Researcher: The target is a SpoIIAA-like protein from Flexibacter flexilis DSM 6793.

Target sequence: MEILYTNKFVEFSRLQAGVMQVKYLSQSPTDHDFDEYLSYLDKIYALGENFFMILDLRLAGSYMATAHRVKLGNWLKINQEKMKKHNKGAAFVSGSIVHQLIMKAVFAIQHYPVEYTIVRTDLEVDRWLASKGIIR

Starting minibinder sequence: QSAREELEEAIEELAEFIRMLYRALNGGDEEADEYFGDWSKEELYDFAEDLKSILKELERKLEEEAQ

Predicted starting complex, target first:
Amino acid sequence: MEILYTNKFVEFSRLQAGVMQVKYLSQSPTDHDFDEYLSYLDKIYALGENFFMILDLRLAGSYMATAHRVKLGNWLKINQEKMKKHNKGAAFVSGSIVHQLIMKAVFAIQHYPVEYTIVRTDLEVDRWLASKGIIR
Amino acid sequence: QSAREELEEAIEELAEFIRMLYRALNGGDEEADEYFGDWSKEELYDFAEDLKSILKELERKLEEEAQ
């Protein structure tokens, strides 16, 4: 595992070849931290690599401020073609029913551009990756 | 599942959850311990208001589907 970037809100890492991770941390982001997060997403997709994405929400707070949710939704809309090209599939990791409820609502408003699943544990992440031909 | 059914399901689930949050805020200090034991009433209120914003967007999207 190689840590690529971190601030108080997120940690970006390469878990292994073909697998990227965004781990959300417990602090609510400032506007600056959130903008850096989106900027680093831009950098990840600019690498020209194809990858599976793990989005680990297990440390995240229960909600995202409305302004940040809107910015993320706009980012997804603008970048959907890059995502379809490079993101081979995503797994969101959370055992929180609150996170799952919010994701269901948000993705009903703005569909996530690539195939995704919601899993609860590292074991389920490993099983999902194995189903994609990735052994950890 | 159709886009309309997906929106209707999300609205129903979110509205029920928001009602639970306001019940916790209005019923005094006995809250849903499982989810919010450490939260202040101010944090719960802000959270409920953010969820109401999402609910309004879902409802608007559903109205667009009905046209």
């Amino acid at each position: 595992m190689e840590i690529l970037y971190t601030n108080k809100f997120v940690e970006f890492s390469r878990l292994q070849a073909g697998v990227m991770q965004v781990k959300y941390l417990s602090q609510s982001p400032t506007d600056h931290d959130f903008d850096e997060y989106l900027s680093y997403l831009d950098k990840i997709y600019a690498l020209g690599e194809n990858f599976f994405m793990i989005l680990d929400l297990r440390l995240a707070g229960s909600y995202m401020a409305t302004a940040h949710r809107v910015k993320l939704g706009n980012w997804l809309k603008i970048n959907q073609e890059k995502m379809k090209k490079h993101n081979k599939g995503a797994a969101f990791v959370s055992g929180s029913i609150v996170h799952q409820l919010i994701m269901k609502a948000v993705f009903a408003i703005q569909h996530y551009p690539v195939e995704y699943t919601i899993v609860r544990t590292d074991l389920e992440v490993d099983r999902w990756l194995a189903s994609k031909g990735i052994i950890r | 599942q159709s886009a309309r059914e997906e929106l209707e399901e999300a609205i129903e689930e979110l509205a029920e959850f928001i009602r639970m949050l306001y019940r916790a805020l209005n019923g005094g200090d006995e809250e849903a311990d499982e989810y919010f034991g450490d939260w202040s009433k101010e944090e719960l209120y802000d959270f409920a208001e953010d969820l109401k914003s999402i609910l309004k967007e879902l409802e608007r999207k559903l109205e667009e589907e009905a046209q």

Modeller: All structures and binding effects here are computed, not measured.

Researcher: The first trial changes the binder's Glu6 to Met and Glu13 to Arg. Glu6 rests on target Ala108, and Glu13 forms a salt bridge with target Lys104. What happens?

Modeller: The variant ranks far lower, with no reliable binding pose. Arginine may repel Lys104, though the two edits can't be separated.

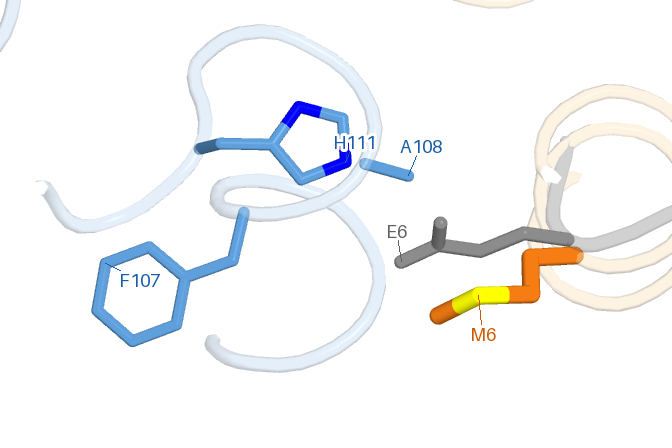
Glu6 to Met, overlaid on the earlier pose near target Phe107, Ala108 and His111, with old side chains gray, new ones orange and target residues blue. The close-ups each come from a single predicted structure, whose polar contacts are dashed; the description keeps to bonds found in a majority of the models.

Researcher: What about Glu6 to Leu with Phe36 to Leu? Phe36 only grazes target Val98.

Modeller: This is expected to be a much weaker binder. Its placement is uncertain, and the modest original contacts don't explain why.

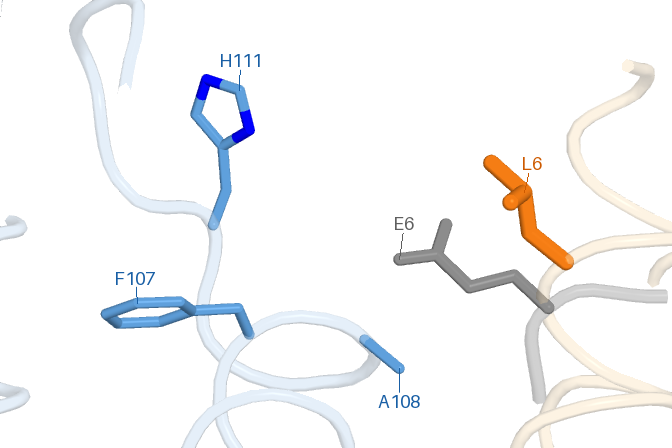
Glu6 to Leu beside target Phe107, Ala108 and His111.

Researcher: Next are Leu7 to Met, Glu9 to Ile, Ser53 to Gly and Glu57 to Leu. On the target, Leu7 touches Ala108, Glu9 pairs with Lys104, Ser53 brushes Thr66 and Arg69, and Glu57 pairs with Arg69 and touches Ile109.

Modeller: The set is predicted to be strongly deleterious, and no convincing complex emerges. Two salt bridges lose their acids, and glycine may loosen the third helix.

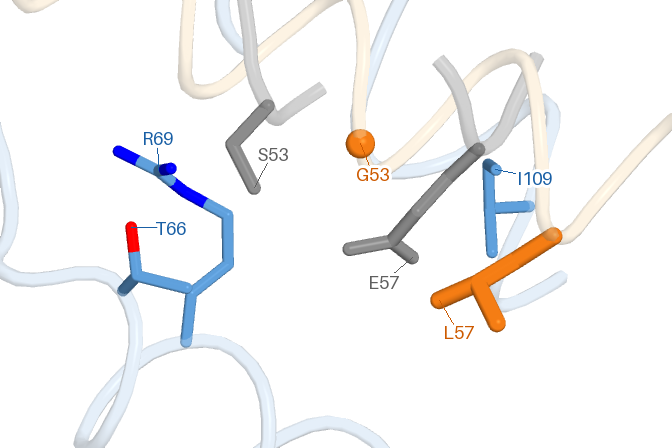
Glu57 to Leu and Ser53 to Gly near target Thr66, Arg69 and Ile109.

Researcher: And Glu6 to Arg, Tyr35 to Phe, Tyr45 to Arg and Leu58 to Ala? Tyr35 lies against target Ile97, Leu58 against target Ala105 and Ile109, and Tyr45 has no stable contact.

Modeller: That ranks lower. Arg6 hardly reaches target Ala108, Phe35 and Arg45 make no lasting contact, and Ala58 keeps only Ile109. The binder's Asp50 also loses its hydrogen bond to target Thr66, so several small losses may add up.

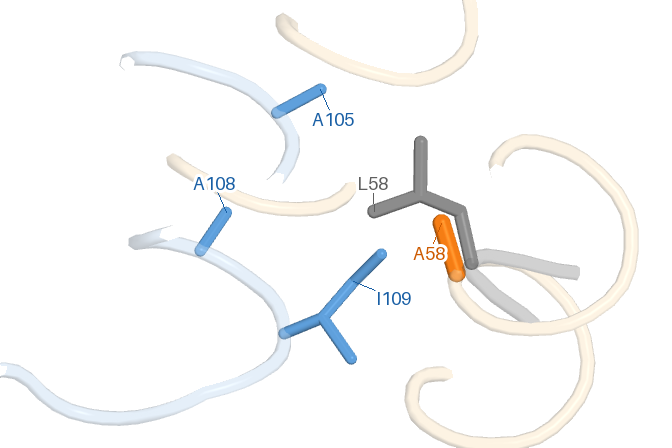
Leu58 to Ala beside target Ala105, Ala108 and Ile109.

Researcher: How about Glu6 to Asp, Phe17 to Ile, Glu57 to Lys and Lys61 to Leu? Phe17 covers target Val98 and Leu101, while Lys61 skims target Ile109.

Modeller: A much weaker binder is expected, without a dependable pose. Lysine at 57 would face the like charge of target Arg69, one plausible cause among four edits.

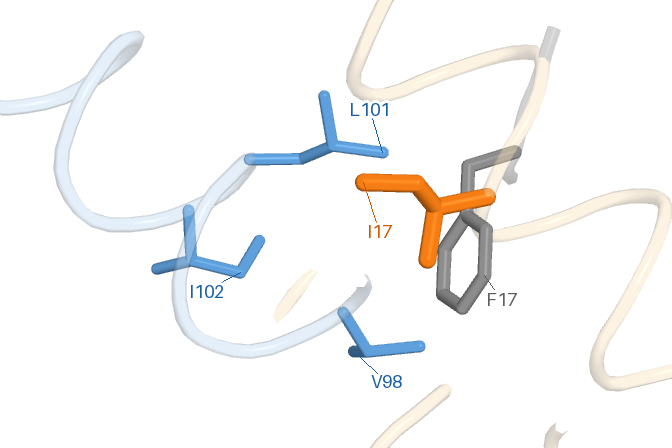
Phe17 to Ile near target Val98, Leu101 and Ile102.

Researcher: Suppose we change Glu13 to Asp and Leu14 to Phe. Glu13 pairs with target Lys104, and Leu14 sits on target Leu101.

Modeller: The pair is predicted to be deleterious. Asp13 keeps the salt bridge but packs less, and Phe14 touches target Leu101 and Ala105. The binder's Leu51 loses target Ile102, perhaps because the ring crowds the interface.

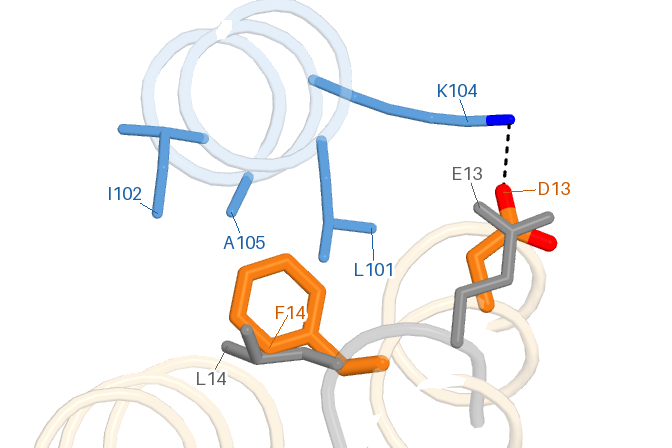
Leu14 to Phe and Glu13 to Asp beside target Leu101, Ile102, Lys104 and Ala105.

Researcher: Now take Glu6 to Leu, Leu7 to Phe, Glu13 to Ala and Phe17 to Leu. These first-helix residues contact target Ala108, Lys104, Leu101 and Val98.

Modeller: This ranks far lower and has no trustworthy pose. Reshaping so much of one helix face may spoil its fit, but no single edit can be blamed.

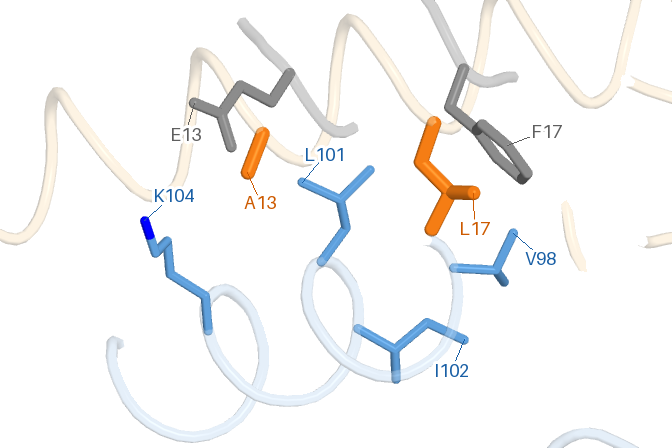
Phe17 to Leu and Glu13 to Ala near target Val98, Leu101, Ile102 and Lys104.

Researcher: What of Glu6 to Gln and Glu13 to Asn, replacing the acids at target Ala108 and Lys104 with amides?

Modeller: It is expected to be a weaker binder. Gln6 has no stable contact, and Asn13 just brushes target Leu101. The binder's Glu9 also loses its salt bridge, leaving Lys104 without either partner, which probably contributes.

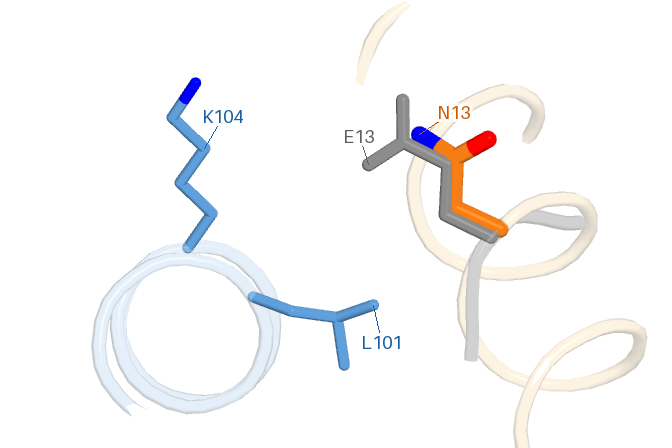
Glu13 to Asn beside target Leu101 and Lys104.

Researcher: On the third helix, consider Asp50 to Arg and Leu51 to Gln. Asp50 touches target Tyr63 and hydrogen-bonds to target Thr66, and Leu51 meets target Ile102.

Modeller: The predicted effect is strongly deleterious, with no clear docking position. Losing a hydrogen-bond acceptor and a neighbouring hydrophobic contact together could account for it.

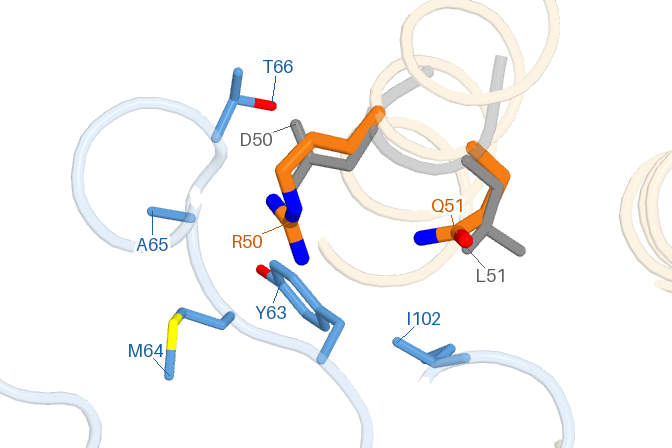
Asp50 to Arg and Leu51 to Gln, overlaid on the earlier pose near target Tyr63, Met64, Ala65, Thr66 and Ile102.

Researcher: And Glu6 to Asn, Glu13 to Asp, Asp46 to Thr and Glu57 to Val? The glutamates contact the target as before, and Asp46 grazes target Tyr63.

Modeller: It ranks far lower, and its pose is unresolved. Valine can't pair with target Arg69, and all four replacements are poor helix formers, so either may matter.

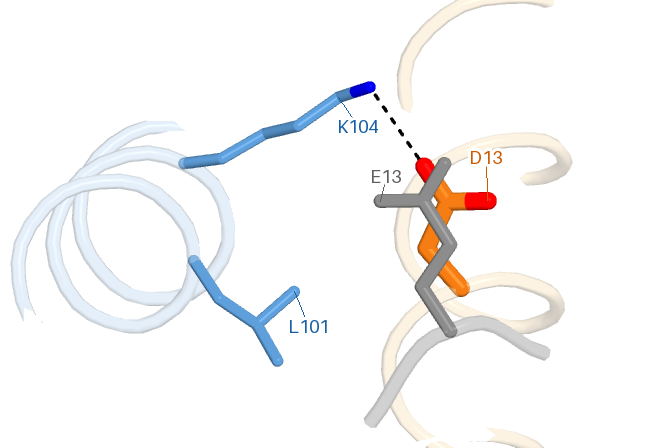
Glu13 to Asp near target Leu101 and Lys104.

Researcher: What about Ala3 to Arg and Phe17 to Leu? Ala3 makes no lasting contact, and Phe17 covers target Val98 and Leu101.

Modeller: This ranks higher and replaces the starting design as the running best. Arg3 hydrogen-bonds to the backbone of target Ala108, and Leu17 keeps Val98. The binder's Glu13 picks up Leu101, while its Asp50 gains target Ala65 and a hydrogen bond to the backbone of target Thr66. Arginine's reach and leucine's smaller size may both help the helices settle.

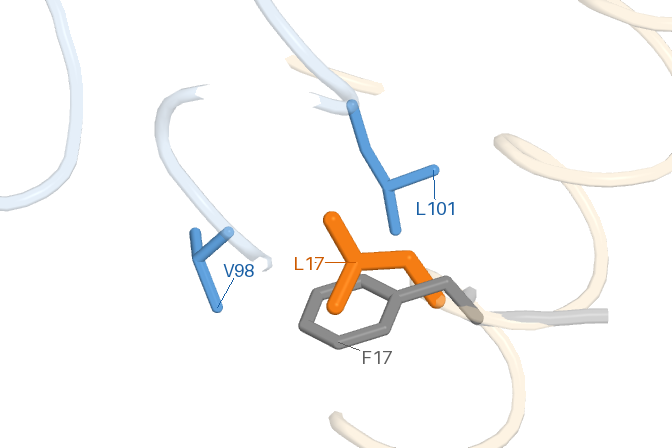
Phe17 to Leu beside target Val98 and Leu101.

Researcher: From there, take Ser53 to Glu and Ile54 to Leu. Ser53 now hydrogen-bonds to target Arg69, and Ile54 leans on it.

Modeller: A stronger binder is expected, and both edits carry forward. Glu53 only skims target Thr66 and Arg69, but Leu54 keeps Arg69 and adds target Ala105 and Val106. Leucine branches farther from the backbone and may fill this hydrophobic patch better, though its effect isn't isolated.

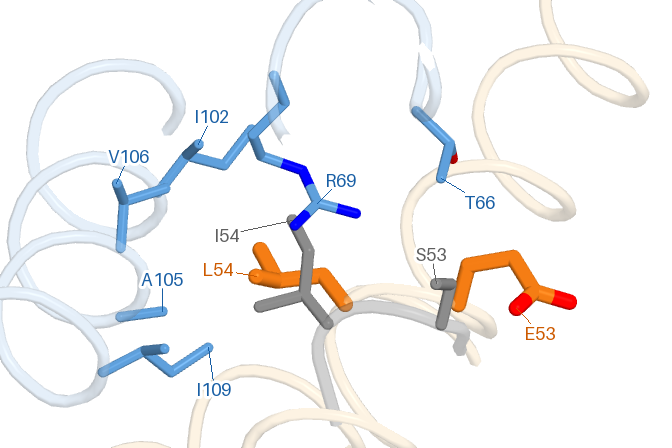
Ile54 to Leu and Ser53 to Glu near target Thr66, Arg69, Ile102, Ala105, Val106 and Ile109.

Researcher: Next come Trp39 to Glu, Glu43 to Asp, Glu49 to Ala and Leu58 to Ala. Only Leu58 has steady contacts at this point, with target Ala105 and Ile109.

Modeller: The set is predicted to be beneficial and becomes the running best. Glu39, in a loop, hydrogen-bonds to target Ser62, while Asp43 and Ala49 stay clear. Ala58 keeps only Ile109, but the binder's Leu7 and Leu14 gain Ile109 and Ala105 respectively. Binder Glu13 now packs against target Lys104, and Glu6 slips off target Ala108. Alanine may make room for the first helix, but it also appeared in a lower-ranking variant, so context seems to matter.

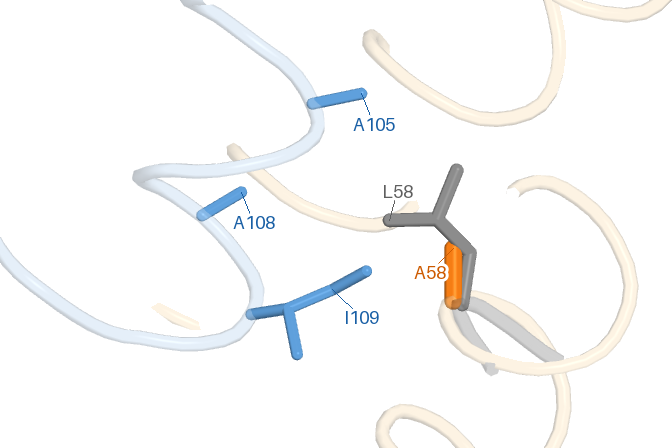
Leu58 to Ala beside target Ala105, Ala108 and Ile109.

Researcher: Consider Glu13 to Ile, Tyr35 to Glu, Glu39 to Arg and Phe47 to Leu. On the target, Glu13 contacts Leu101 and Lys104, Tyr35 covers Ile97 and Val98, Glu39 bonds to Ser62, and Phe47 spans Ser62, Tyr63, Val98 and Ile102.

Modeller: These are predicted to be neutral and aren't kept. Ile13 retains the packing without the salt bridge, Glu35 keeps Val98, and Leu47 keeps Tyr63. Arg39 touches Tyr63 and hydrogen-bonds to the backbone of target Gly61. Gains and losses seem to cancel.

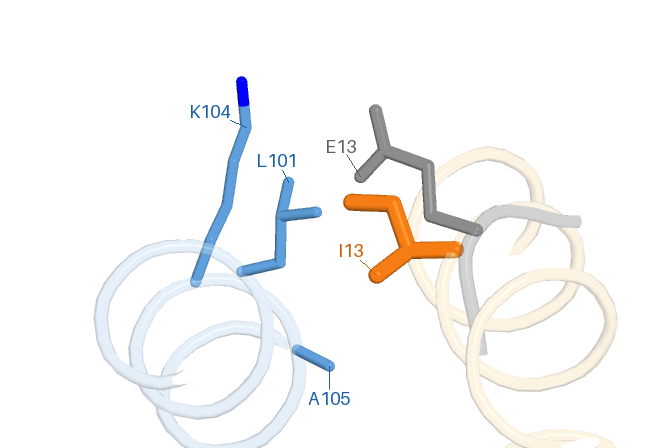
Glu13 to Ile near target Leu101, Lys104 and Ala105.

Researcher: What about Glu39 to Phe, Phe47 to Met, Asp50 to Lys and Leu51 to Asp? Between them, the old residues hold target Ser62, Tyr63, Ala65, Thr66, Val98 and Ile102.

Modeller: The variant ranks far lower, and the binder shifts. Phe39 and Met47 touch Tyr63, while Lys50 meets Thr66 without hydrogen bonds. Asp51 bonds to Tyr63 and Thr66 and pairs with target Arg69, but these polar contacts apparently can't make up for the lost bonds and hydrophobic packing.

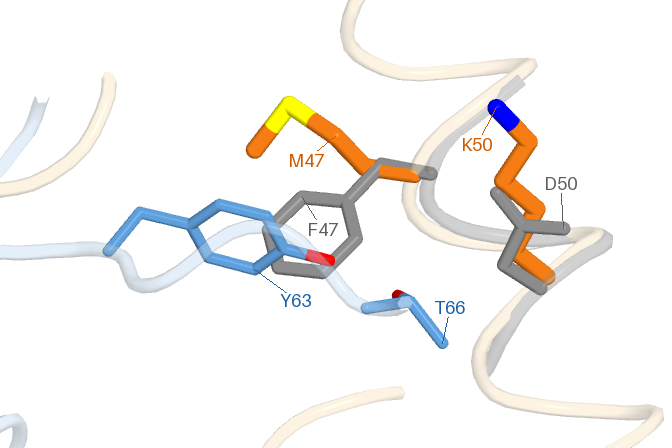
Asp50 to Lys and Phe47 to Met near target Tyr63 and Thr66, with the old binder overlaid on the new pose.

Researcher: And Glu13 to Asp with Glu53 to Ile? Glu13 touches target Leu101 and pairs with target Lys104, while Glu53 grazes target Thr66 and Arg69.

Modeller: It ranks about level, so the running best stands. Asp13 keeps only Leu101, and Ile53 settles against Thr66. Again the salt bridge from position 13 looks dispensable in this design, perhaps because the binder's Glu9 also pairs with Lys104.

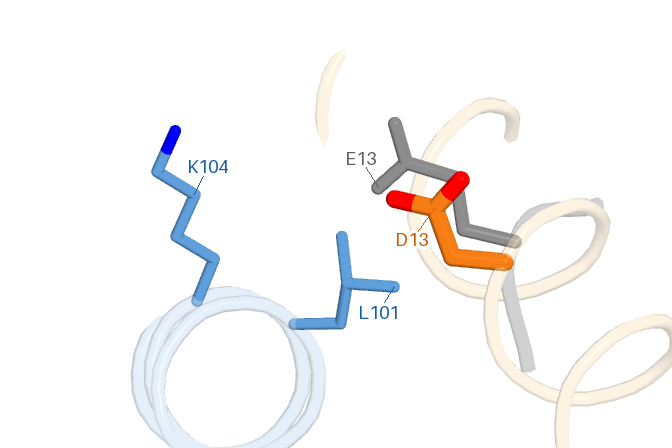
Glu13 to Asp beside target Leu101 and Lys104.

Researcher: How about Asp50 to Leu and Glu53 to Tyr? Asp50 hydrogen-bonds to both the side chain and backbone of target Thr66, which Glu53 only brushes.

Modeller: That is expected to be a much weaker binder. Leu50 touches only target Tyr63, and Tyr53 finds no stable contact. Leucine's side chain can't accept hydrogen bonds, which probably contributes.

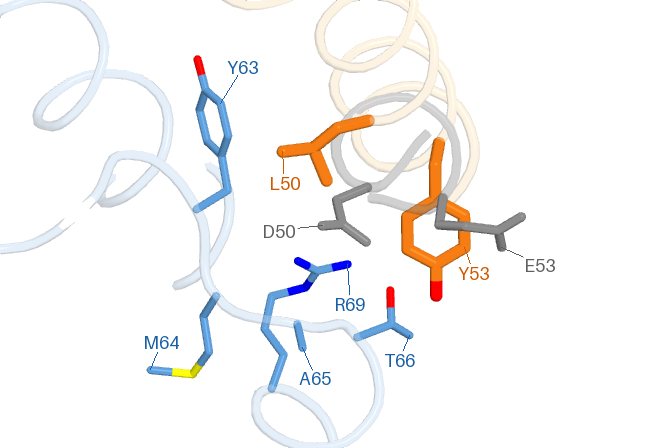
Asp50 to Leu and Glu53 to Tyr near target Tyr63, Met64, Ala65, Thr66 and Arg69.

Researcher: Take Glu6 to Pro, Glu9 to Arg, Asp50 to Glu and Glu53 to Ala. Glu9 pairs with target Lys104 and Asp50 bonds to target Thr66, while the other two make glancing contacts.

Modeller: The combination is predicted to be deleterious. Glu50 preserves aspartate's contacts, and Pro6 and Ala53 remain marginal, but Arg9 loses Lys104. The charge reversal, or proline straining the helix, could be responsible.

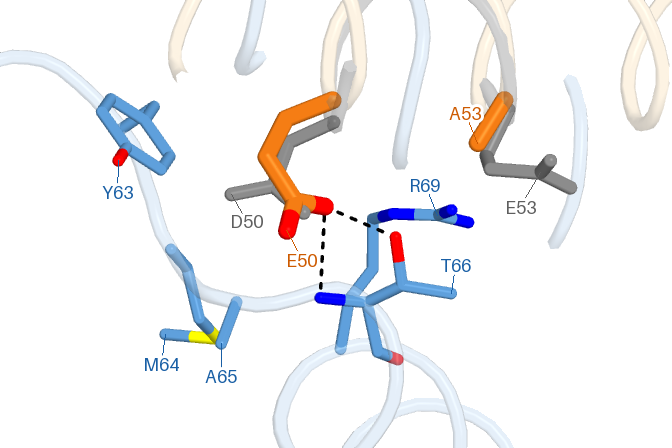
Asp50 to Glu and Glu53 to Ala near target Tyr63, Met64, Ala65, Thr66 and Arg69.

Researcher: What about Glu9 to Asp and Lys61 to Phe? Glu9 packs and pairs with target Lys104, and Lys61 skims target Ile109.

Modeller: It ranks far lower. Phe61 rests on Ile109, and the binder's Arg3 gains a hydrogen bond to that residue's backbone, but Asp9 loses Lys104. Aspartate may be too short, although the new ring could also be at fault.

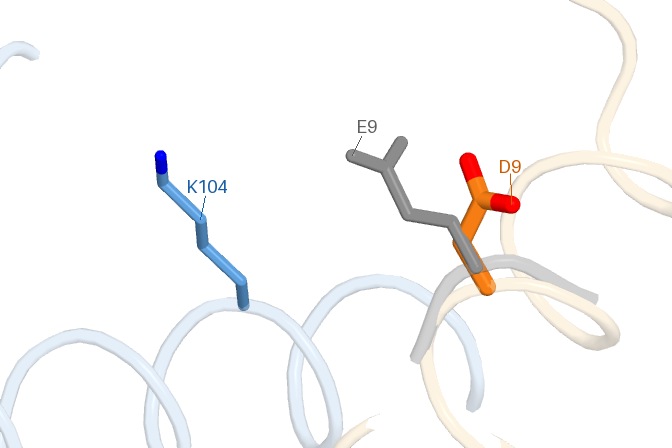
Glu9 to Asp beside target Lys104.

Researcher: Which design is best overall?

Modeller: The one carrying Ala3 to Arg, Phe17 to Leu, Ser53 to Glu, Ile54 to Leu, Trp39 to Glu, Glu43 to Asp, Glu49 to Ala and Leu58 to Ala. It ranks far higher than the start, with a confidently predicted interface in which Arg3 now hydrogen-bonds to target His111.

Final sequence: QSRREELEEAIEELAELIRMLYRALNGGDEEADEYFGDESKEDLYDFAADLKELLKEAERKLEEEAQ

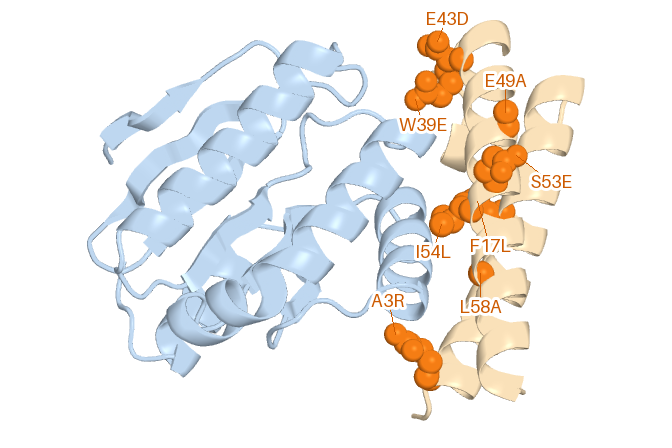
The final complex, with the target pale blue, the binder pale orange and side chains that differ from the start as orange spheres.

Researcher: So what does this target want from a binder?

Modeller: The predictions favor hydrophobic cover for the target helix running from Ile97 to Ile109. The binder supplies it through leucines at 7, 14, 17, 51 and 54, aromatics at 35, 36 and 47, and small alanines at 10 and 58. Around that patch, they favor acids: Glu9 for target Lys104, Glu57 for target Arg69, Asp50 for target Thr66 and Glu39 for target Ser62. A long hydrogen-bond donor at binder position 3 reaches the edge near target His111, while positions 13 and 53 look more tolerant.

Since edits always came in groups, each preference is an inference. The predictions argue against shortening Glu9, removing the acid at 9, 50 or 57, adding bulky rings at 7, 14 or 61, and putting a polar side chain at 51.